A binder for this peptidase C51 domain-containing protein from Streptomycetaceae must grip a site built mostly of loops, where charged, polar and nonpolar groups lie together. Burying a polar group costs it its water, so the chemical problem is to cover this surface while giving such groups suitable new partners.

Target sequence: MKLSRRTAAAVTLTALTLLPLGAATAPASAAATVRDRIVSVARGEITPAGTSPEKTGSCDRYFAYHRGSGSCAKTPWCAAFAEWTWHRAGIDGTVDDLAARGIGKWGKQKGLFHQRGTYTPKPGDLVIYGEPDGGTPGHVGVVAAVHANGTLDTVDGNLGDKVALRTHLDPSTVITNHQHVSGYVSPPGA

Starting binder, an 86-residue miniprotein: VKFDFSSSDFELGLDSKEVLVKYVEAIRSGQGTEADQFMTAMAIKYYFKAKGIDPDDDSDDPDIRILIAEYNKLKEKFKKIDPNMN

Modelled complex:
């Protein structure tokens, strides 16, 4: 954290002086939605070209909110990554499952799972590959954008051993870890 | 005898080459769905990562040689349809 105190203090006093212009209400950028924060967190983790989070161990941090120990060298980490993005965005008390289809099962139990084809996903949702039953194999990604033609951009942990952006995915046909998309899990309260 | 490919058992057996060889032997005998085969390949991949084994290297351990051979075979089978096997 850097201390940028002088500009912030001056802006605060100046902003009060200009309140009648409605500037503080229009650019509600300080009130970015939790969905915006999830997407920003996920996008910020995209593995730089020519680097390997598994070789450096940097992907171990995605297990920080998992109650058991985890290591990206020993454990598939797509679920840990997805859960981590929610926690980093300020969502607590959610799923703690290293199985992607376990996130789907949790979502069903909470009324947060939405079957593919019956729901238009939103940025910050988790896309689930495989039945939402806690089984394996499976995969999970973070929805980063939803296009007018129904294709998605997603940020996925443990895709090709990295955090990868995929663009214009067709959720009706895409296969990951030998599974089709079953649906989406929405962040609670969002 | 039918081999149980329960995915829960993979988590318990990931640190055991002997268990993984049993999964390979079941597949070679014609048991297991394609999903079971994919899960076995992923279990072998993570075992190699945990032990620092490069599947492109030779090995003097006969169990590791079995795992390398089957891993490479399954990797080739799935690489066209799954980004995690490319």
């Amino acid at each position: 954290m850097k201390l940028s105190r002088r500009t912030a203090a001056a802006v605060t006093l100046t902003a009060l002086t200009l309140l009648p212009l409605g500037a503080a209400t229009a650019p509600a950028s300080a009130a970015a939605t939790v969905r915006d924060r999830i997407v920003s967190v996920a996008r910020g983790e995209i593995t730089p070209a020519g680097t390997s989070p598994e070789k450096t161990g940097s992907c171990d941090r995605y297990f920080a909110y998992h109650r058991g120990s985890g290591s990206c060298a020993k454990t598939p980490w797509c679920a840990a990554f997805a859960e981590w993005t929610w926690h980093r965005a300020g969502i607590d008390g959610t799923v703690d499952d290293l199985a992607a289809r376990g996130i789907g099962k949790w979502g069903k139990q909470k009324g947060l799972f939405h079957q593919r084809g019956t729901y238009t996903p939103k940025p910050g949702d988790l896309v689930i590959y495989g039945e939402p039953d806690g089984g394996t194999p499976g995969h999970v990604g973070v929805v980063a954008a939803v296009h007018a033609n129904g294709t998605l951009d997603t940020v996925d942990g443990n895709l090709g051993d990295k955090v990868a952006l995929r663009t214009h995915l067709d959720p009706s046909t895409v296969i990951t870890n030998h599974q089709h998309v079953s649906g989406y899990v929405s962040p609670p309260g969002a | 005898v039918k081999f149980d490919f329960s995915s829960s058992d993979f988590e318990l057996g990931l640190d055991s080459k002997e268990v993984l060889v049993k999964y390979v032997e079941a597949i070679r005998s014609g048991q297991g769905t394609e999903a079971d085969q994919f899960m076995t390949a992923m279990a072998i991949k993570y075992y190699f990562k945990a032990k620092g084994i490069d599947p492109d290297d030779d090995s003097d351990d006969p169990d590791i040689r079995i795992l390398i051979a089957e891993y490479n075979k399954l990797k080739e089978k799935f690489k066209k349809i799954d980004p995690n096997m490319n």

All structures and outcomes here come from computation, and none from experiment. Each mutant is compared with the parent sequence, the best binder design up to that point.

## Mutant 1

The binder receives I81E, and the predicted outcome is a large improvement in binding. The starting design has no reliable placement on the target, whereas the mutant docks with Glu81, on helix 4, grazing the target's Ile175. So faint a contact hardly explains the gain. This becomes the parent sequence.

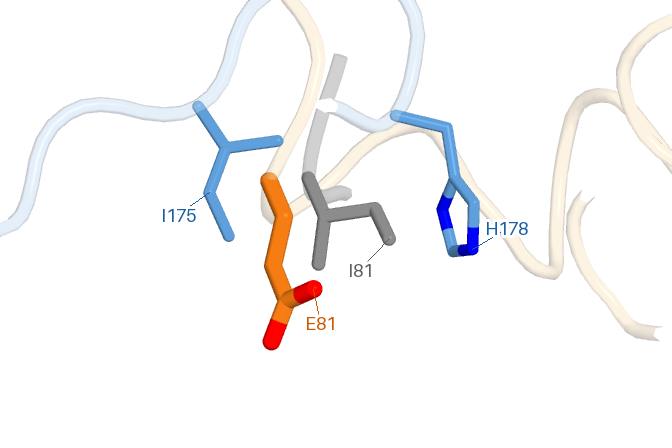
I81E near the target's Ile175 and His178, with the old side chain gray, the new one orange and target residues blue. Here and below, any dashes link polar atoms that lie close in one sampled model; the discussion ignores those that don't recur across predictions.

## Mutant 2

F38G leaves a much weaker predicted binder. Phe38, on helix 3, rests against the target's Pro137, Asn177 and His178; with glycine, no dependable complex emerges. Glycine removes the aromatic surface and may also loosen the helix. The parent sequence stays.

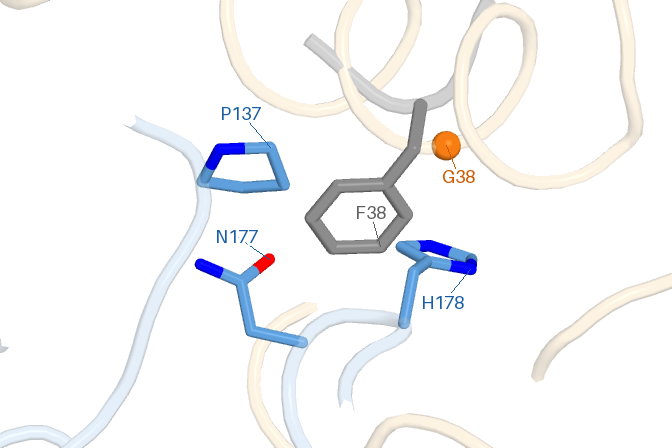
F38G with the target's Pro137, Asn177 and His178.

## Mutant 3

The L12I/F78L variant, modelled with the target, seemingly binds far more weakly and is dropped. Its placement becomes uncertain. Leu12, on helix 1, has no lasting contact to lose, while Phe78, on helix 4, lies against the target's His178. Losing that ring is a plausible cause, but neither mutation is isolated.

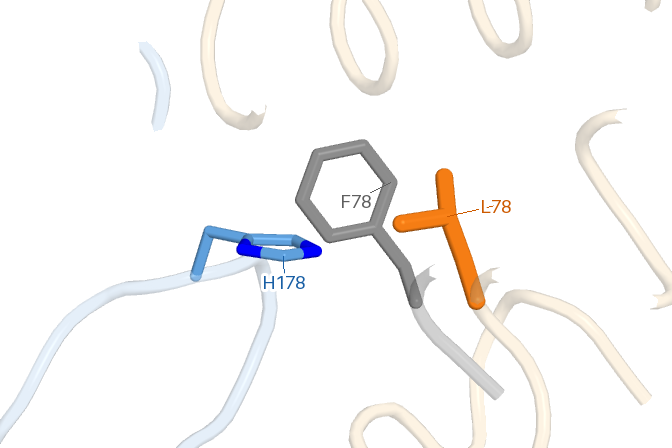
F78L with the target's His178.

## Mutant 4

For A50R, the computed verdict is neutral. Arginine reaches from helix 3 to the target's Lys74, which alanine does not steadily touch. Repulsion between their positive charges may offset the added packing. The parent sequence is unchanged.

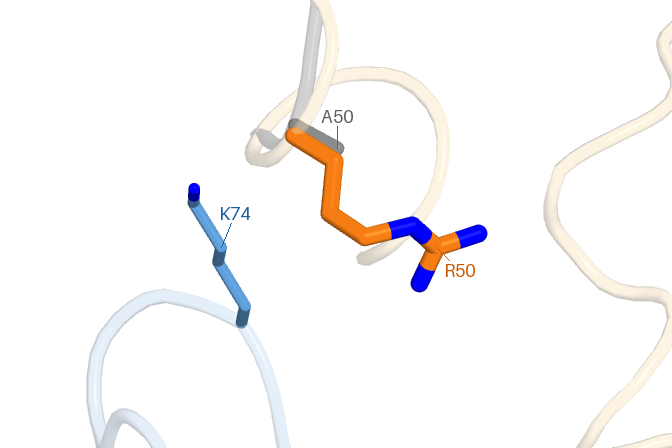
A50R with the target's Lys74.

## Mutant 5

Introduced together, L12D, A50R and N84M improve the predicted affinity, and all are carried forward. Asp12 stays off the interface, and Arg50 again meets the target's Lys74. In the binder's terminal loop, Asn84 touches the target's Leu159 and hydrogen-bonds to Asn177 and the Gly160 backbone; Met84 instead lies along Thr176 and Asn177. Methionine's flexible, nonpolar chain may fit better, although packing changes elsewhere too and credit cannot be assigned.

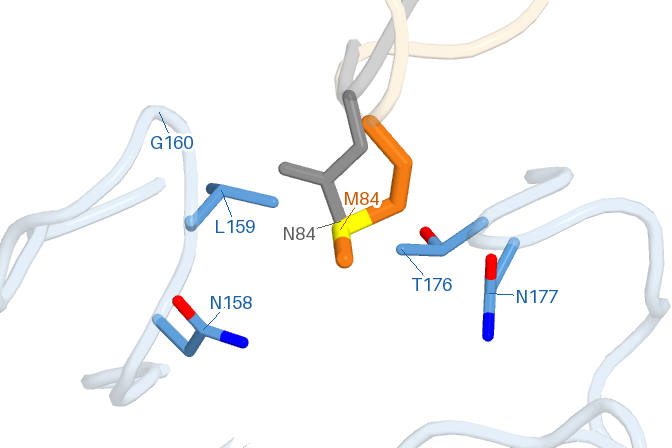
N84M with the target's Leu159, Gly160, Thr176 and Asn177.

## Mutant 6

With D9Q, F38H and E81D, the predicted outcome is a decline, and the mutant is set aside. Position 9 remains out of contact, His38 preserves packing against the target's Asn177 and His178, and Asp81 still brushes Ile175. The binder's Phe10 leaves the target's Pro76. Histidine's greater polarity may contribute, but the cause is unresolved.

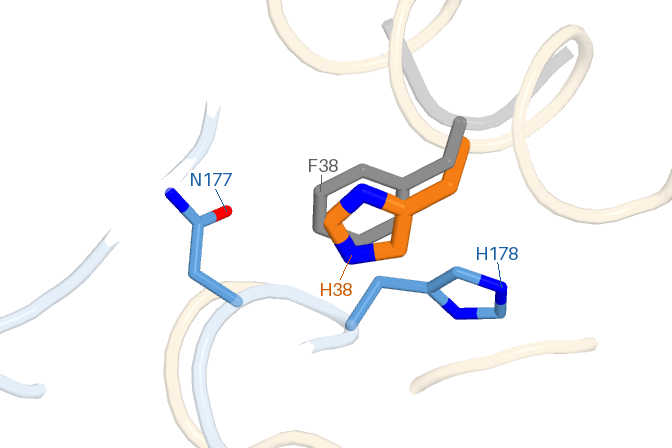
F38H with the target's Asn177 and His178.

## Mutant 7

M84P leaves a far weaker binder in the model and is rejected. Proline loses methionine's hold on the target's Thr176 and Asn177, the binder shifts, and its Asp82 loses a hydrogen bond to the target's Asn177 backbone. The short, rigid ring probably distorts the loop.

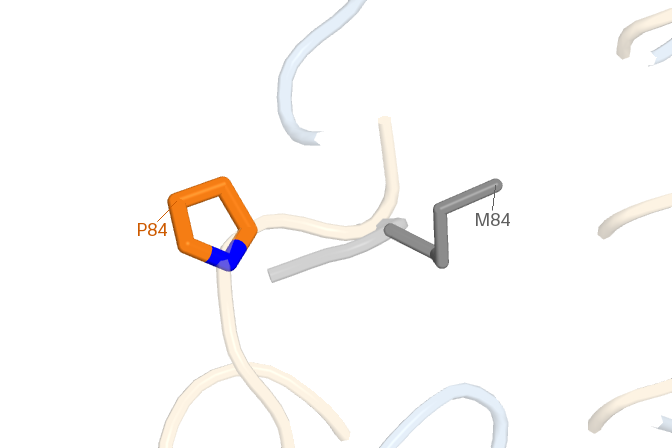
M84P, with the old binder overlaid on the new pose and no target residue near enough to draw.

## Mutant 8

The modelled E11V/N86Q variant seemingly binds more strongly and becomes the parent sequence. Glu11, on helix 1, skims the target's Leu98, while Val11 makes no persistent contact, nor does either residue at position 86. The binder's Phe10 leaves the target's Pro76. These contacts do not explain the gain.

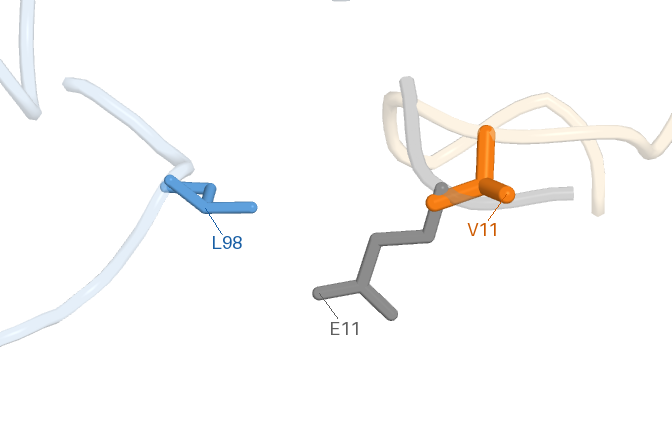
E11V with the target's Leu98.

## Mutant 9

For K49A with P83Q, the computed verdict is a large loss, so neither is kept. Lys49, on helix 3, forms salt bridges with the target's Glu54 and Asp161, and the loop residue Pro83 rests on the target's Leu159. The mutant has no reliable placement. Lost charge pairing, a floppier loop or both could be responsible.

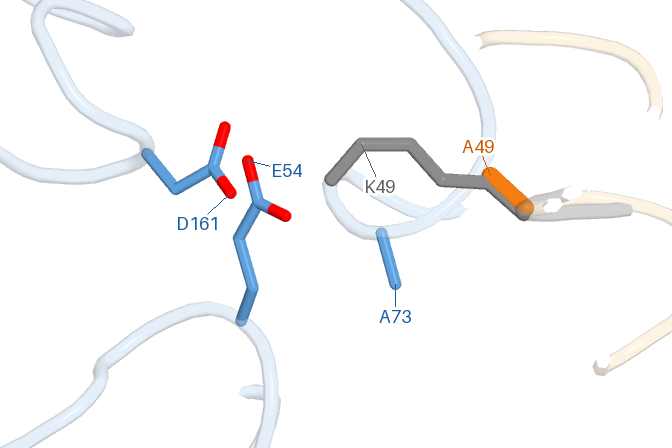
K49A, overlaid on the earlier pose, with the target's Glu54, Ala73 and Asp161.

## Mutant 10

Together, F10L and E81Q compromise the predicted affinity and are discarded. Phe10, on helix 1, touches the target's Ala99, a contact the smaller leucine does not sustain. Gln81 grazes the target's Ile175 as glutamate does, but lacks its charge. Either change could matter.

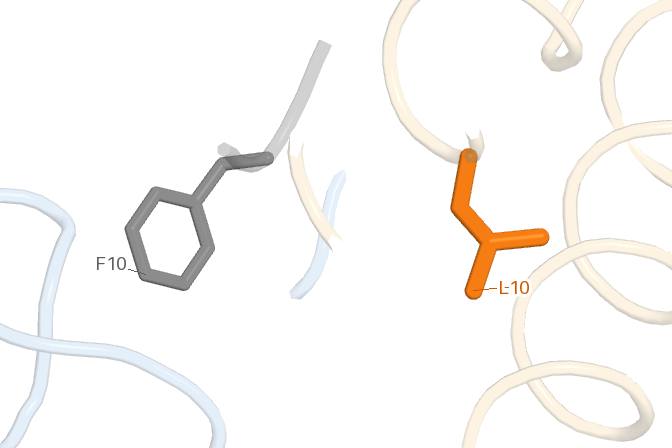
F10L, with the old binder overlaid on the new pose and no target residue near enough to draw.

## Mutant 11

The binder receives D82L, and predicted binding declines. The loop residue Asp82 nestles against the target's Thr176 and Asn177 and hydrogen-bonds to the backbone of Asn177 and His178. Leucine's side chain cannot make such bonds. The binder shifts and its Met84 loses packing, which new contacts elsewhere apparently fail to repay. Asp82 stays.

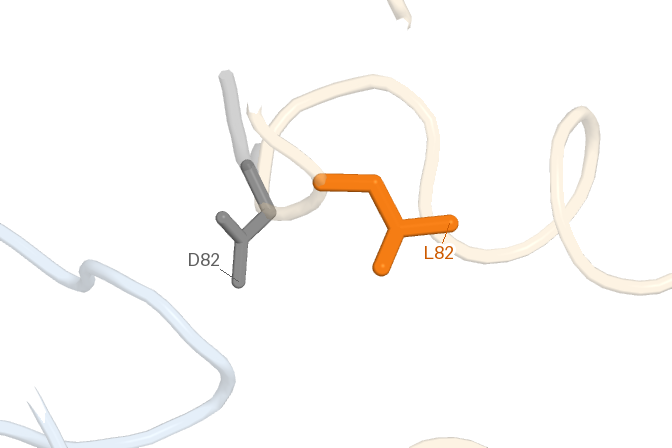
D82L, with the old binder overlaid on the new pose and no target residue near enough to draw.

## Mutant 12

F10M, F38N and F78S leave a much weaker predicted binder, which is dropped. In the parent sequence, Phe10 meets the target's Ala99, Phe38 covers Asn177 and His178, and Phe78 brushes His178. Without these rings the docking is uncertain, probably because so much nonpolar surface disappears at once.

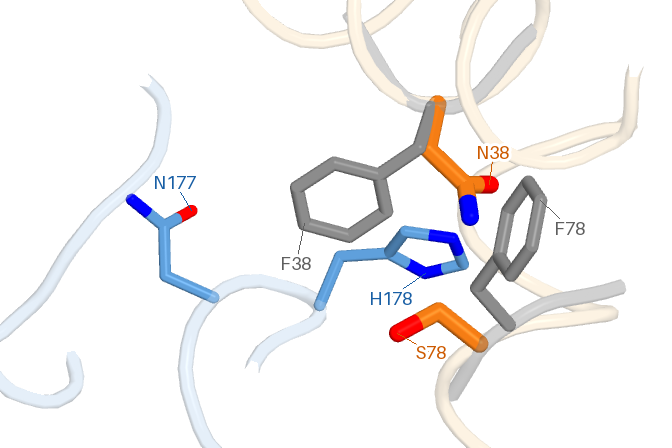
F38N and F78S, overlaid on the earlier pose, with the target's Asn177 and His178.

## Mutant 13

The modelled V19T variant seemingly binds more strongly and becomes the parent sequence. Neither residue at this helix 2 position steadily touches the target, but the binder's Ser7 gains hydrogen bonds to the backbone of the target's Gly135 and Thr136. The effect appears indirect, perhaps through a repositioning of helix 1.

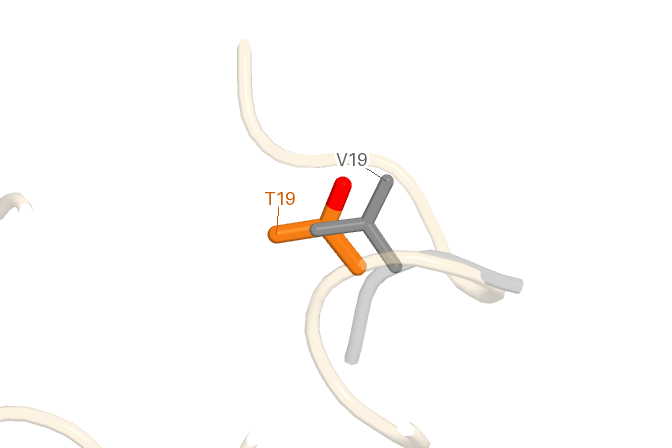
V19T, with no target residue near enough to draw.

## Mutant 14

For F10E with M84N, the computed verdict is a large loss. Phe10, now resting on the target's Pro137, gives way to a glutamate that only skims Thr75 and Leu98. Asn84 recovers its earlier contacts but surrenders methionine's packing on the target's His139, Thr176 and Asn177. The binder's Ser7 bonds vanish too. Nonpolar residues seem preferable, though the effects cannot be separated, and neither mutation is kept.

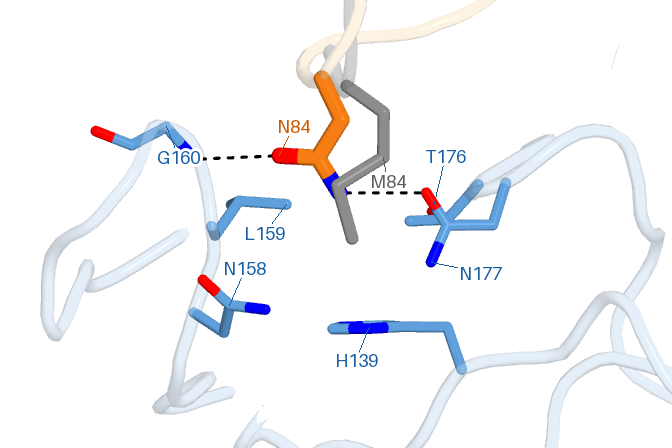
M84N with the target's His139, Leu159, Gly160, Thr176 and Asn177.

## Mutant 15

Introduced alone, F10L lowers the predicted affinity. Leucine settles against the target's Pro76 and Leu98 instead of Pro137, and the binder's Ser7 bonds are lost. Hydrophobicity alone seems insufficient here; the ring's size and shape probably matter. Phe10 is retained.

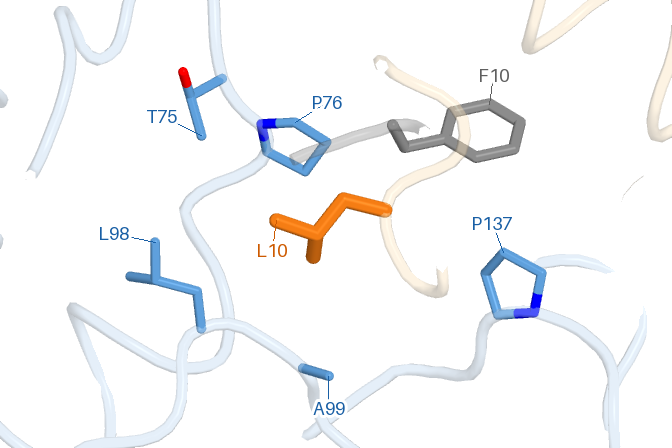
F10L with the target's Pro76, Leu98 and Pro137.

## Mutant 16

With E34Q, F38S and E81I, the predicted outcome is a steep decline, and the parent sequence stands. Gln34, on helix 3, grazes the target's His178 as glutamate does. Ser38 keeps contact with His178 but loses Asn177, while Ile81 loses glutamate's light touch on Ile175 and His178. The binder's Ser7 bonds also disappear. The result fits earlier preferences for Phe38 and Glu81 without isolating either.

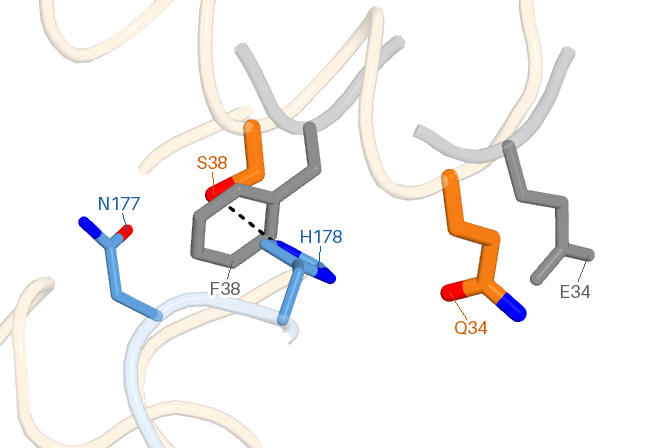
F38S and E34Q with the target's Asn177 and His178.

## Mutant 17

F38Q leaves a far weaker predicted binder and is rejected. Glutamine touches and hydrogen-bonds to the target's His178 but gives up Asn177. The binder gains some contacts elsewhere while losing its Ser7 bonds. A new hydrogen bond apparently cannot replace the broad aromatic face.

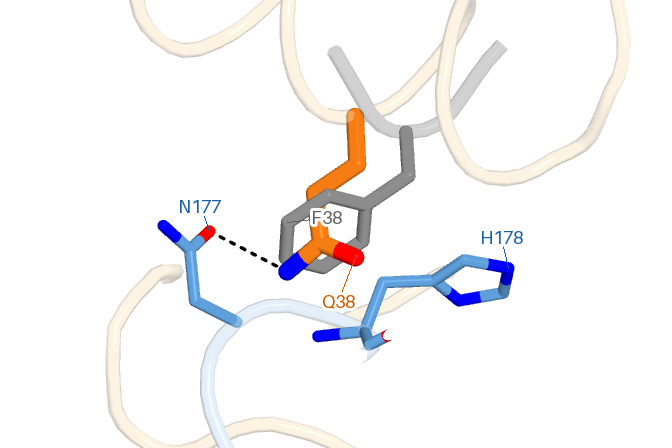
F38Q with the target's Asn177 and His178.

## Mutant 18

The modelled K49E variant seemingly binds far more weakly and is discarded. Lysine's salt bridges to the target's Glu54 and Asp161 give way to a crowd of negative charges, and the binder's Ser7 bonds are lost. Electrostatic repulsion is the likely cause.

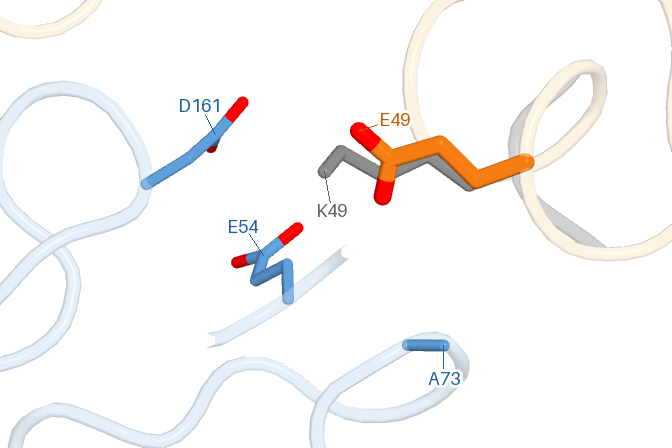
K49E with the target's Glu54, Ala73 and Asp161.

## What the predictions favor

The best design is mutant 13, which carries E11V, L12D, V19T, A50R, I81E, N84M and N86Q. It has a confidently modelled interface and is predicted to bind far better than the start.

Final sequence: VKFDFSSSDFVDGLDSKETLVKYVEAIRSGQGTEADQFMTAMAIKYYFKRKGIDPDDDSDDPDIRILIAEYNKLKEKFKKEDPMMQ

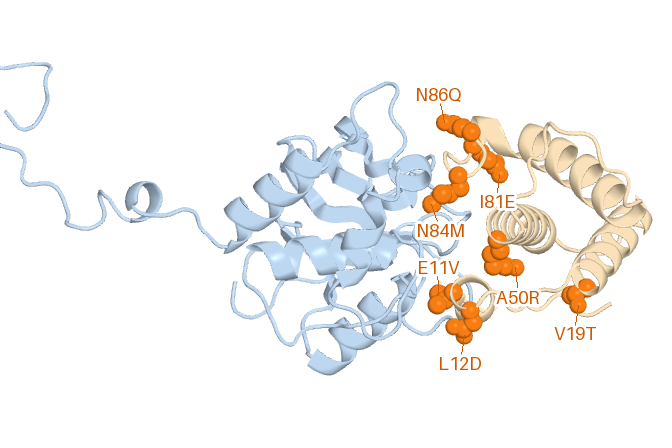
The whole final complex, with the target pale blue, the binder pale orange and side chains that differ from the start as orange spheres.

The predictions favor positive charge facing the target's acidic patch: the binder's Lys49 pairs with Glu54 and Asp161, and its Lys45 with Asp161. They favor phenylalanine at binder position 38, against the target's Asn177 and His178, and at position 10, against Pro137. In the binder's terminal loop, Asp82 supplies hydrogen bonds to the target's backbone, while Pro83 and Met84 lay nonpolar surface around the target's Thr176.

The binder's Tyr46, Met39 and Ser7 also contribute contacts, though none is mutated. Tyr46 covers the target's Lys74 to Pro76 and hydrogen-bonds to Asn158, Met39 touches Pro137, and Ser7 makes easily lost bonds to Gly135 and Thr136. At the binder's margins, Glu81 and Thr19 are favored despite little or no direct contact.

The models argue against negative charge at binder position 49, small or polar replacements for Phe38, and leucine at 10 or 82. Proline at 84 is likewise disfavored, probably because the loop must keep its shape to hold the target's Thr176 and Asn177.